The target was a nucleotidyltransferase family protein from a Syntrophaceae bacterium.

Target sequence: MEQLDVIKWLVAKLEENSIPYFITGSIASAYYGIPRFTHDIDLVVNVRKEDADRLVALFIHDGYISKEGIINAFAGTGMFNFIHDQTGWKVDFWISQGDAFALSCFSRARQVEIYVGFYAVMATAEDVLLHKVYWHKLTPSERQLGDARGIVAVQGECLDGAYIKKWSQKMGIAREIEQIMTGKDLPNLT

Starting binder sequence: NKELIFLLFNAERKIFKFLDYVFEEIREADKEDRKELKKIARRLDKELAILLEARNELEEEEKQ

Folding the sequences together gives this model.
Amino acid sequence: MEQLDVIKWLVAKLEENSIPYFITGSIASAYYGIPRFTHDIDLVVNVRKEDADRLVALFIHDGYISKEGIINAFAGTGMFNFIHDQTGWKVDFWISQGDAFALSCFSRARQVEIYVGFYAVMATAEDVLLHKVYWHKLTPSERQLGDARGIVAVQGECLDGAYIKKWSQKMGIAREIEQIMTGKDLPNLT
Amino acid sequence: NKELIFLLFNAERKIFKFLDYVFEEIREADKEDRKELKKIARRLDKELAILLEARNELEEEEKQ
Repeated sequence: MEQLDVIKWLVAKLEENSIPYFITGSIASAYYGIPRFTHDIDLVVNVRKEDADRLVALFIHDGYISKEGIINAFAGTGMFNFIHDQTGWKVDFWISQGDAFALSCFSRARQVEIYVGFYAVMATAEDVLLHKVYWHKLTPSERQLGDARGIVAVQGECLDGAYIKKWSQKMGIAREIEQIMTGKDLPNLT
Repeated sequence: NKELIFLLFNAERKIFKFLDYVFEEIREADKEDRKELKKIARRLDKELAILLEARNELEEEEKQ
């Protein structure tokens, strides 16, 4: 059973149970930017702490899920995991805590064809770019920065520059975004 | 105390990274080893919850 089969199963389960979600992370950056293999399955879900027992009940028979892990997500970690037993694939569920950026991301997320004949809700290119740069600033990662550069290179003028600038300022990453958008982080070009 | 809050946060991060390592090991584990690795993961989640609760309480006290 391949990664796509797990994603199909996962998306169907979320949709059947009316759990708002969008795909993000490395799958989304590969979709908008330079494709690369990734072991990661990242989704943002709109759930509440009170949904913990419900979430456990939805997934416990298919793999590892932890009530404590879900509670810890709301207490500070920001995410909880599901490990699919049959395949060993790890799914990272990032929680939406209702902040202004998360609300914007959910309002902008749209259905895309991520594989031939398969549609799922995915973050916009702008929001994936903003997330990748934000994560890089918190925990420096050449992989995250490379993904961000790939999105800029492939999308180019299709990116909503005003939207990106607005949110980069609110998120405290305006300088980092400008460097990636203009290519000024290249060695000694100034 | 801000130093104790910082130390708790660093301990939380290390447990979270160890959880990530355990999850990667589950990917390749056989059925019996997977069962044991899941037990380890559940224990780490419980330890993480203790640290998170302690740090959140200290942060609330600092606001007052």

All structures, and every gain, loss or lack of change in binding, were computed rather than measured.

The first step was Lys38Arg, in the binder's second helix, where lysine lay against target Tyr64 and formed a salt bridge with target Asp85. Predicted recognition of the target was poorer in this variant. Arginine kept both interactions and binder Ile26 lost touch with target Ile83, but the contacts gave no clear explanation. The starting sequence remained the working design.

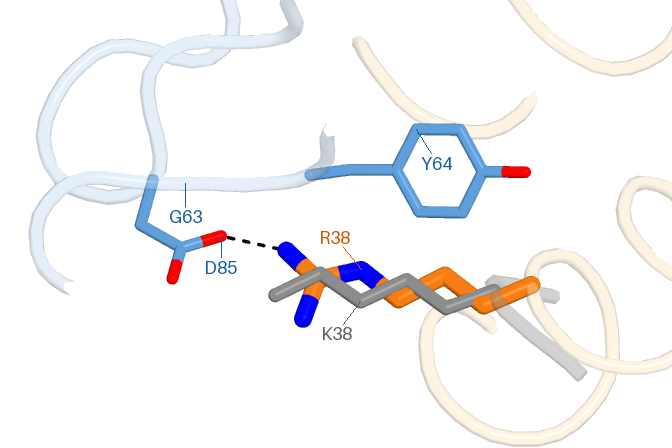
Lys38Arg near target Tyr64 and Asp85, with the old side chain gray, the new one orange and target residues blue. Each close-up shows one of several predicted models, with close polar atoms joined by dashes; the text counts only contacts that most of the models share.

Step 2 combined Arg27Leu, Leu52Asn and Asn56Val. Arg27, in the first helix, had contacted target His39 and Trp89. In the second helix, Leu52 had rested on target Asn72 and Ala75, and Asn56 had hydrogen-bonded to the Ala75 backbone. The working design was predicted to remain by far the better binder. The variant could not be placed reliably, perhaps because both ends of the interface were disturbed.

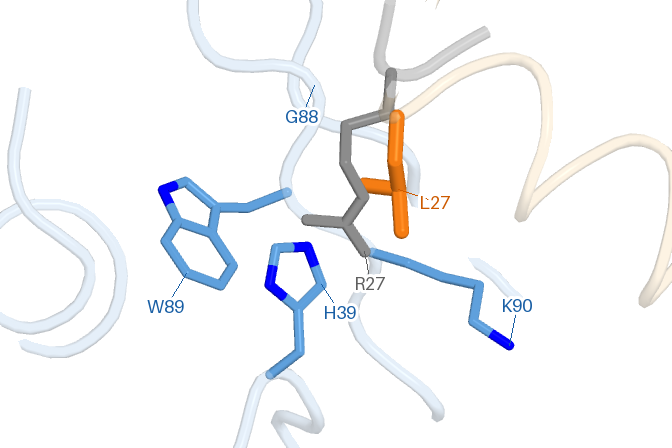
Arg27Leu near target His39 and Trp89.

Step 3 made Phe16Leu in the first helix, replacing a ring that touched target Thr77 and Met79. The mutation boosted predicted affinity and entered the working design. Leucine retained only Thr77, and binder Ile26 lost its contact with target Ile83. A smaller hydrophobic side chain may have fitted this edge more comfortably.

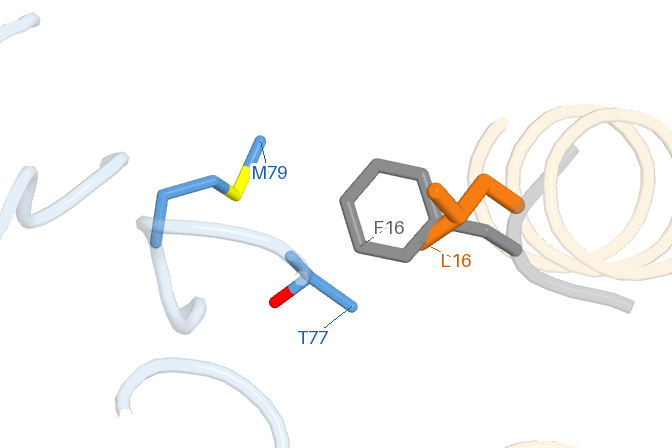
Phe16Leu beside target Thr77 and Met79.

Step 4 introduced Arg42Tyr in the second helix, where arginine lay on target Tyr64 and hydrogen-bonded to the Ile65 backbone. With tyrosine in place, predicted affinity held about level. The ring preserved those interactions and also pressed against target Ile65 and Ser66, apparently an even trade. It was not adopted at this step.

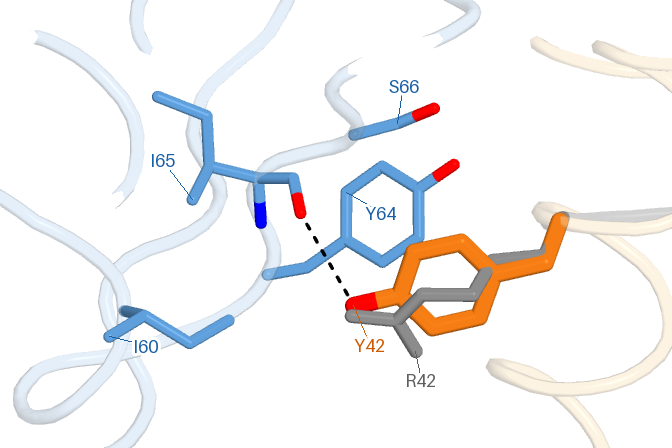
Arg42Tyr with target Tyr64, Ile65 and Ser66.

Step 5 combined Glu24Leu, at a first-helix position without steady target contact, with Arg42Met and Asn56Ile, which replaced the residues bonded to the backbone of target Ile65 and Ala75. The predicted effect was weaker binding, and the set was dropped. Met42 still touched target Tyr64 and Ile56 touched Ala75, but both hydrogen bonds vanished, as did binder Leu52's contact with Ala75. Nonpolar side chains cannot supply such bonds, which may have contributed.

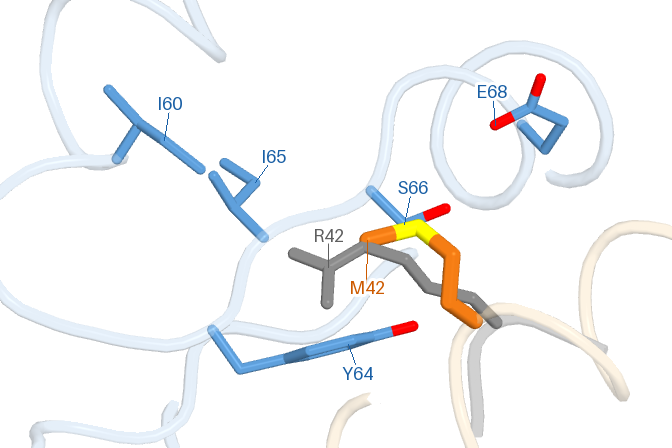
Arg42Met near target Tyr64 and Ile65.

Step 6 joined Arg42Tyr with Arg34Lys and Arg43Glu, all in the second helix. Arg42 had engaged target Tyr64 and Ile65, Arg34 only grazed target Asp85, and Arg43 had no steady partner. Computed recognition was better, and all three mutations were carried forward. Lys34 hydrogen-bonded to the Asp85 backbone, Tyr42 kept arginine's interactions and added target Ser66, and Glu43 stayed clear. Since Arg42Tyr alone had been neutral, the gain probably required at least one of its companions.

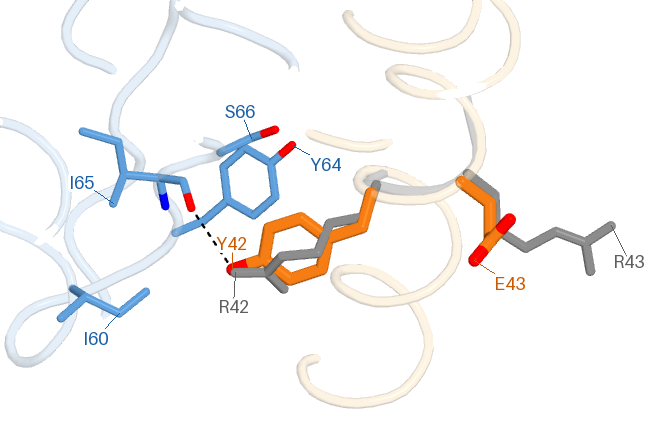
Arg42Tyr and Arg43Glu near target Tyr64, Ile65 and Ser66.

Step 7 tested Arg27Ala, Tyr42Ser and Leu48Phe. Arg27 now touched target His39 and Gly88, Tyr42 engaged target Tyr64 through Ser66, and Leu48, in the second helix, lay on target Asn72 and Thr77. The working design was expected to remain much the stronger binder. Ala27 reached only Gly88, Ser42 made just a backbone hydrogen bond with Tyr64, and Phe48 kept leucine's partners. Binder Ala49, Leu52 and Asn56 also lost contacts, suggesting that the helix had shifted.

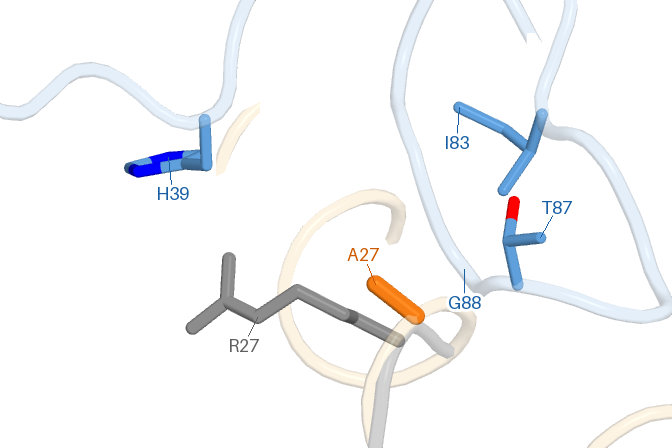
Arg27Ala near target His39 and Gly88.

Step 8 comprised Asn1Met, Ala41Phe and Asn56Leu. Terminal Asn1 had no steady contact, Ala41 in the second helix sat against target Tyr64, and Asn56 bonded to the target Ala75 backbone. The mutations severely compromised predicted affinity. No dependable bound arrangement emerged. A ring may not have fitted where alanine met Tyr64, although that change was not isolated.

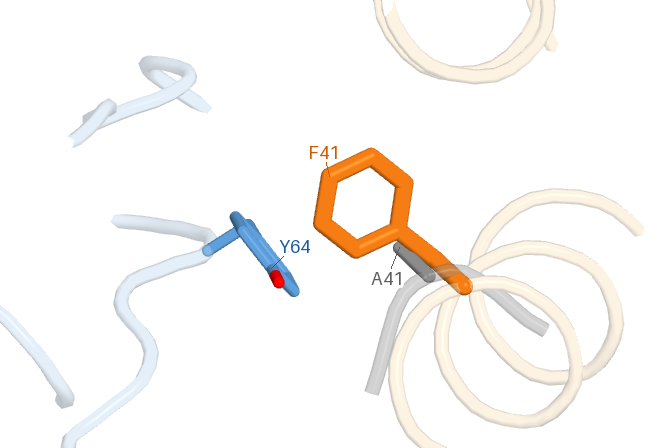
Ala41Phe beside target Tyr64, with the variant overlaid on the earlier design's pose.

Step 9 made Phe23Asp in the first helix, where the ring nestled among target Tyr64, Asn81, Ile83 and Lys90. With aspartate there, predicted affinity fell sharply. Asp23 hydrogen-bonded to Asn81 and touched Ile83 but lost Tyr64 and Lys90. A short, charged side chain was probably a poor cover for this largely nonpolar patch.

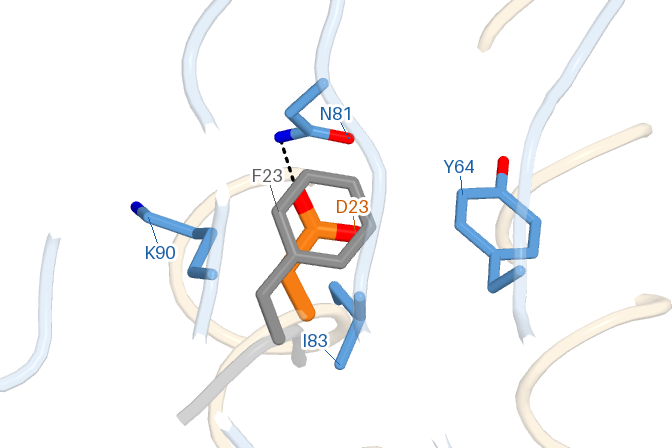
Phe23Asp among target Tyr64, Asn81, Ile83 and Lys90.

Step 10 combined Arg27Ile, Lys38Leu and Ala49Pro. Arg27 had touched target His39 and Gly88, Lys38 target Tyr64 and Asp85, and Ala49, in the second helix, target Glu68. The predicted result was far weaker binding. The binder's placement was uncertain. Leucine could not form the Asp85 salt bridge and proline tends to break helices, so either may have contributed.

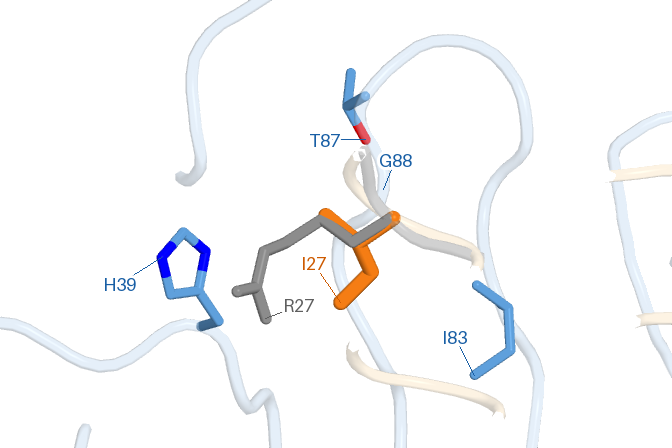
Arg27Ile near target His39 and Gly88, overlaid on the earlier design's pose.

Step 11 made Leu52Val, shortening a side chain that rested on target Asn72 and Ala75. Modelled recognition was poorer in this variant. Valine reached only Ala75, and binder Asp45 and Ala49 lost target Glu68. New contacts, including a salt bridge from binder Asp20 to target Lys90, evidently did not compensate for what was probably insufficient reach.

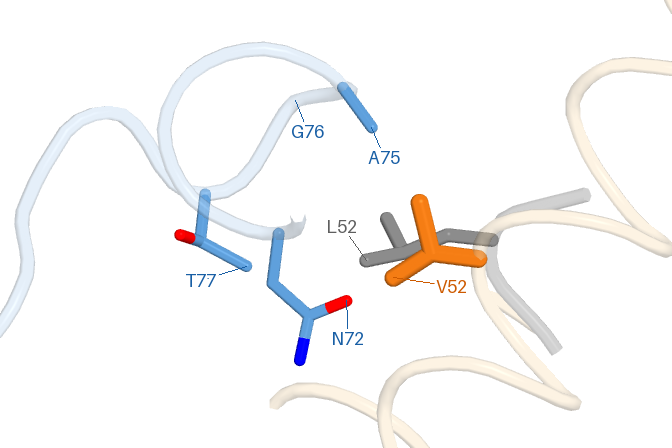
Leu52Val beside target Asn72 and Ala75.

Step 12 brought together Arg13Glu, Leu48Ile and Leu52Lys. Arg13, in the first helix, had no steady partner, while the leucines covered target Asn72, Ala75 and Thr77. The working design was predicted to bind far better than this variant. No reliable complex was obtained. A charge on the second helix's hydrophobic face was one plausible cause.

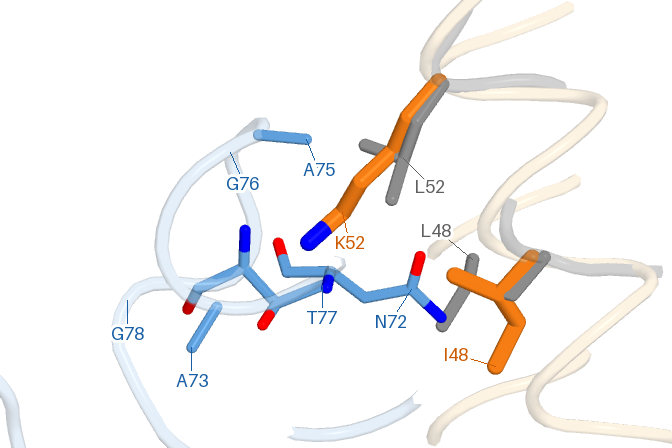
Leu52Lys and Leu48Ile near target Asn72, Ala75 and Thr77, overlaid on the earlier design's pose.

Step 13 tested Phe23His, Lys46Tyr and Leu52Ile. Phe23 had filled the target patch around Tyr64 and Ile83, Lys46 in the second helix had brushed target Glu68, and Leu52 had contacted target Asn72 and Ala75. The mutations reduced predicted affinity. His23 hydrogen-bonded to target Tyr64 and Asn81 but lost Lys90, while Tyr46 and Ile52 kept their predecessors' contacts. The more polar ring may have been costly, as may the loss of binder Asn56's bond to Ala75.

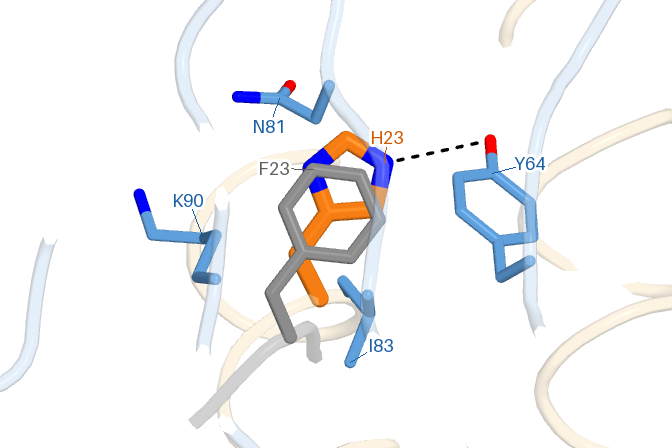
Phe23His among target Tyr64, Asn81, Ile83 and Lys90.

Step 14 combined Ala49Gly, Leu52Ile and Asn56Lys, at positions touching target Glu68, Asn72 with Ala75, and the Ala75 backbone, respectively. With these in place, predicted affinity held roughly steady, and the working design was retained. Ile52 kept both partners, whereas Gly49 only skimmed Asn72 and Lys56 only skimmed Ala75. Isoleucine thus seemed tolerated, and the Asn56 hydrogen bond dispensable in this setting.

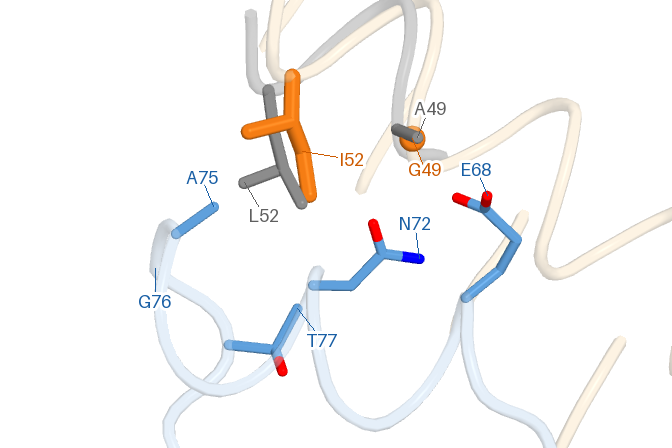
Leu52Ile and Ala49Gly near target Glu68, Asn72 and Ala75.

Step 15 comprised Arg27Glu, Ala41Arg and Ala49Thr. Arg27 had met target His39 and Gly88, and the alanines had met target Tyr64 and Glu68, respectively. Binding was expected to become far weaker. The variant found no convincing position. Charge reversal at 27 or crowding at either alanine site could have been responsible.

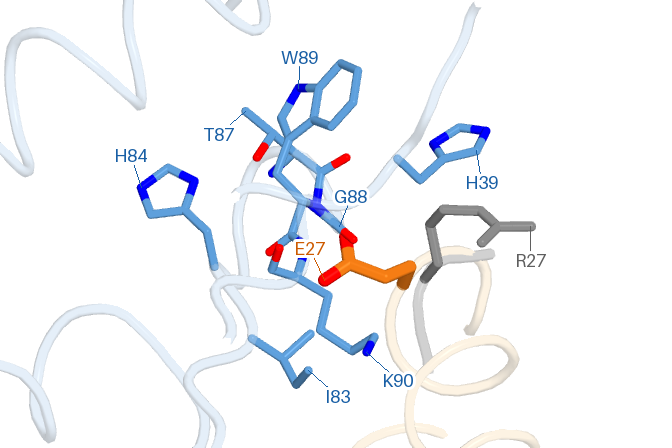
Arg27Glu near target His39 and Gly88, overlaid on the earlier design's pose.

Step 16 tested Arg27Tyr, Asp45Leu and Asn56Leu. Arg27 had touched target His39 and Gly88, and Asn56 target Ala75. Asp45, midway along the second helix, had hydrogen-bonded to target Tyr64 and Ser66, touched Glu68 and shared a backbone hydrogen bond with Asn72. Predicted recognition was far poorer. The bound structure was unreliable, possibly because leucine could not sustain the polar network around Asp45.

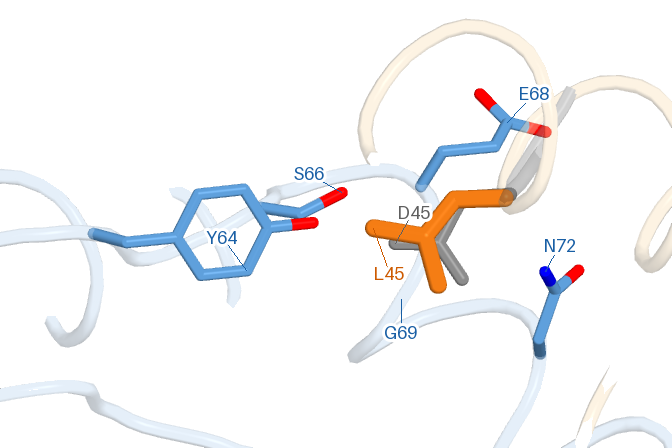
Asp45Leu near target Tyr64, Ser66 and Asn72, overlaid on the earlier design's pose.

Step 17 made Leu48Ala, trimming the side chain that lay on target Asn72 and Thr77. The working design was predicted to remain the better binder. Alanine lost Thr77 and scarcely reached Asn72, while contacts with target Glu68 passed from binder Asp45 and Ala49 to Lys46. The missing hydrophobic bulk probably loosened the fit.

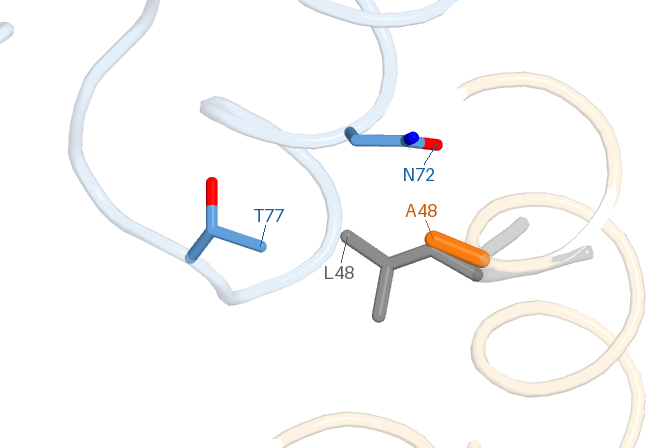
Leu48Ala beside target Asn72 and Thr77.

The best design overall carried Phe16Leu, Arg34Lys, Arg42Tyr and Arg43Glu. It was predicted to bind far better than the start, with a confidently modelled interface.

Final binder sequence: NKELIFLLFNAERKILKFLDYVFEEIREADKEDKKELKKIAYELDKELAILLEARNELEEEEKQ

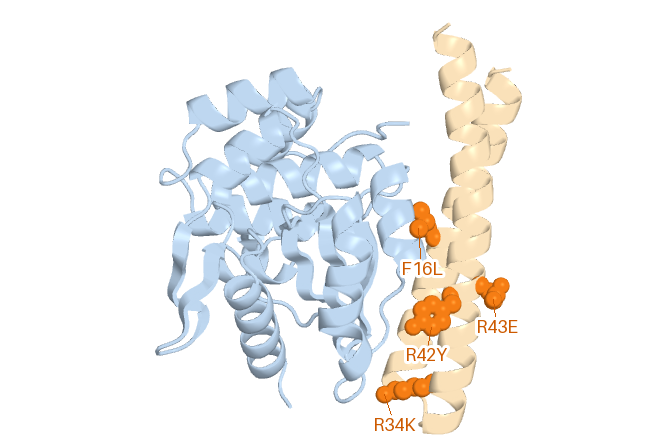
The final complex, with the target pale blue, the binder pale orange and side chains differing from the start as orange spheres.

The predictions favored a binder with a nonpolar ring at position 23, covering target Tyr64, Asn81, Ile83 and Lys90, and leucine-sized side chains at 16, 48 and 52 along target Asn72, Ala75 and Thr77. Lysine was preferred to arginine at 38 for the salt bridge with target Asp85. At 42, tyrosine or arginine could both contact target Tyr64 and bond to the Ile65 backbone. Evidence from combined mutations, and therefore less certain, supported Lys34 near target Asp85, Glu43, Arg27 against target His39 and Gly88, Asp45 bonded to target Tyr64 and Ser66, and small residues at 41 and 49. Position 56 appeared more permissive. The predictions argued against a short, charged residue at 23 and against shortening 48 or 52, and more tentatively against bulk at 41, proline at 49 and polar or charged residues at 52.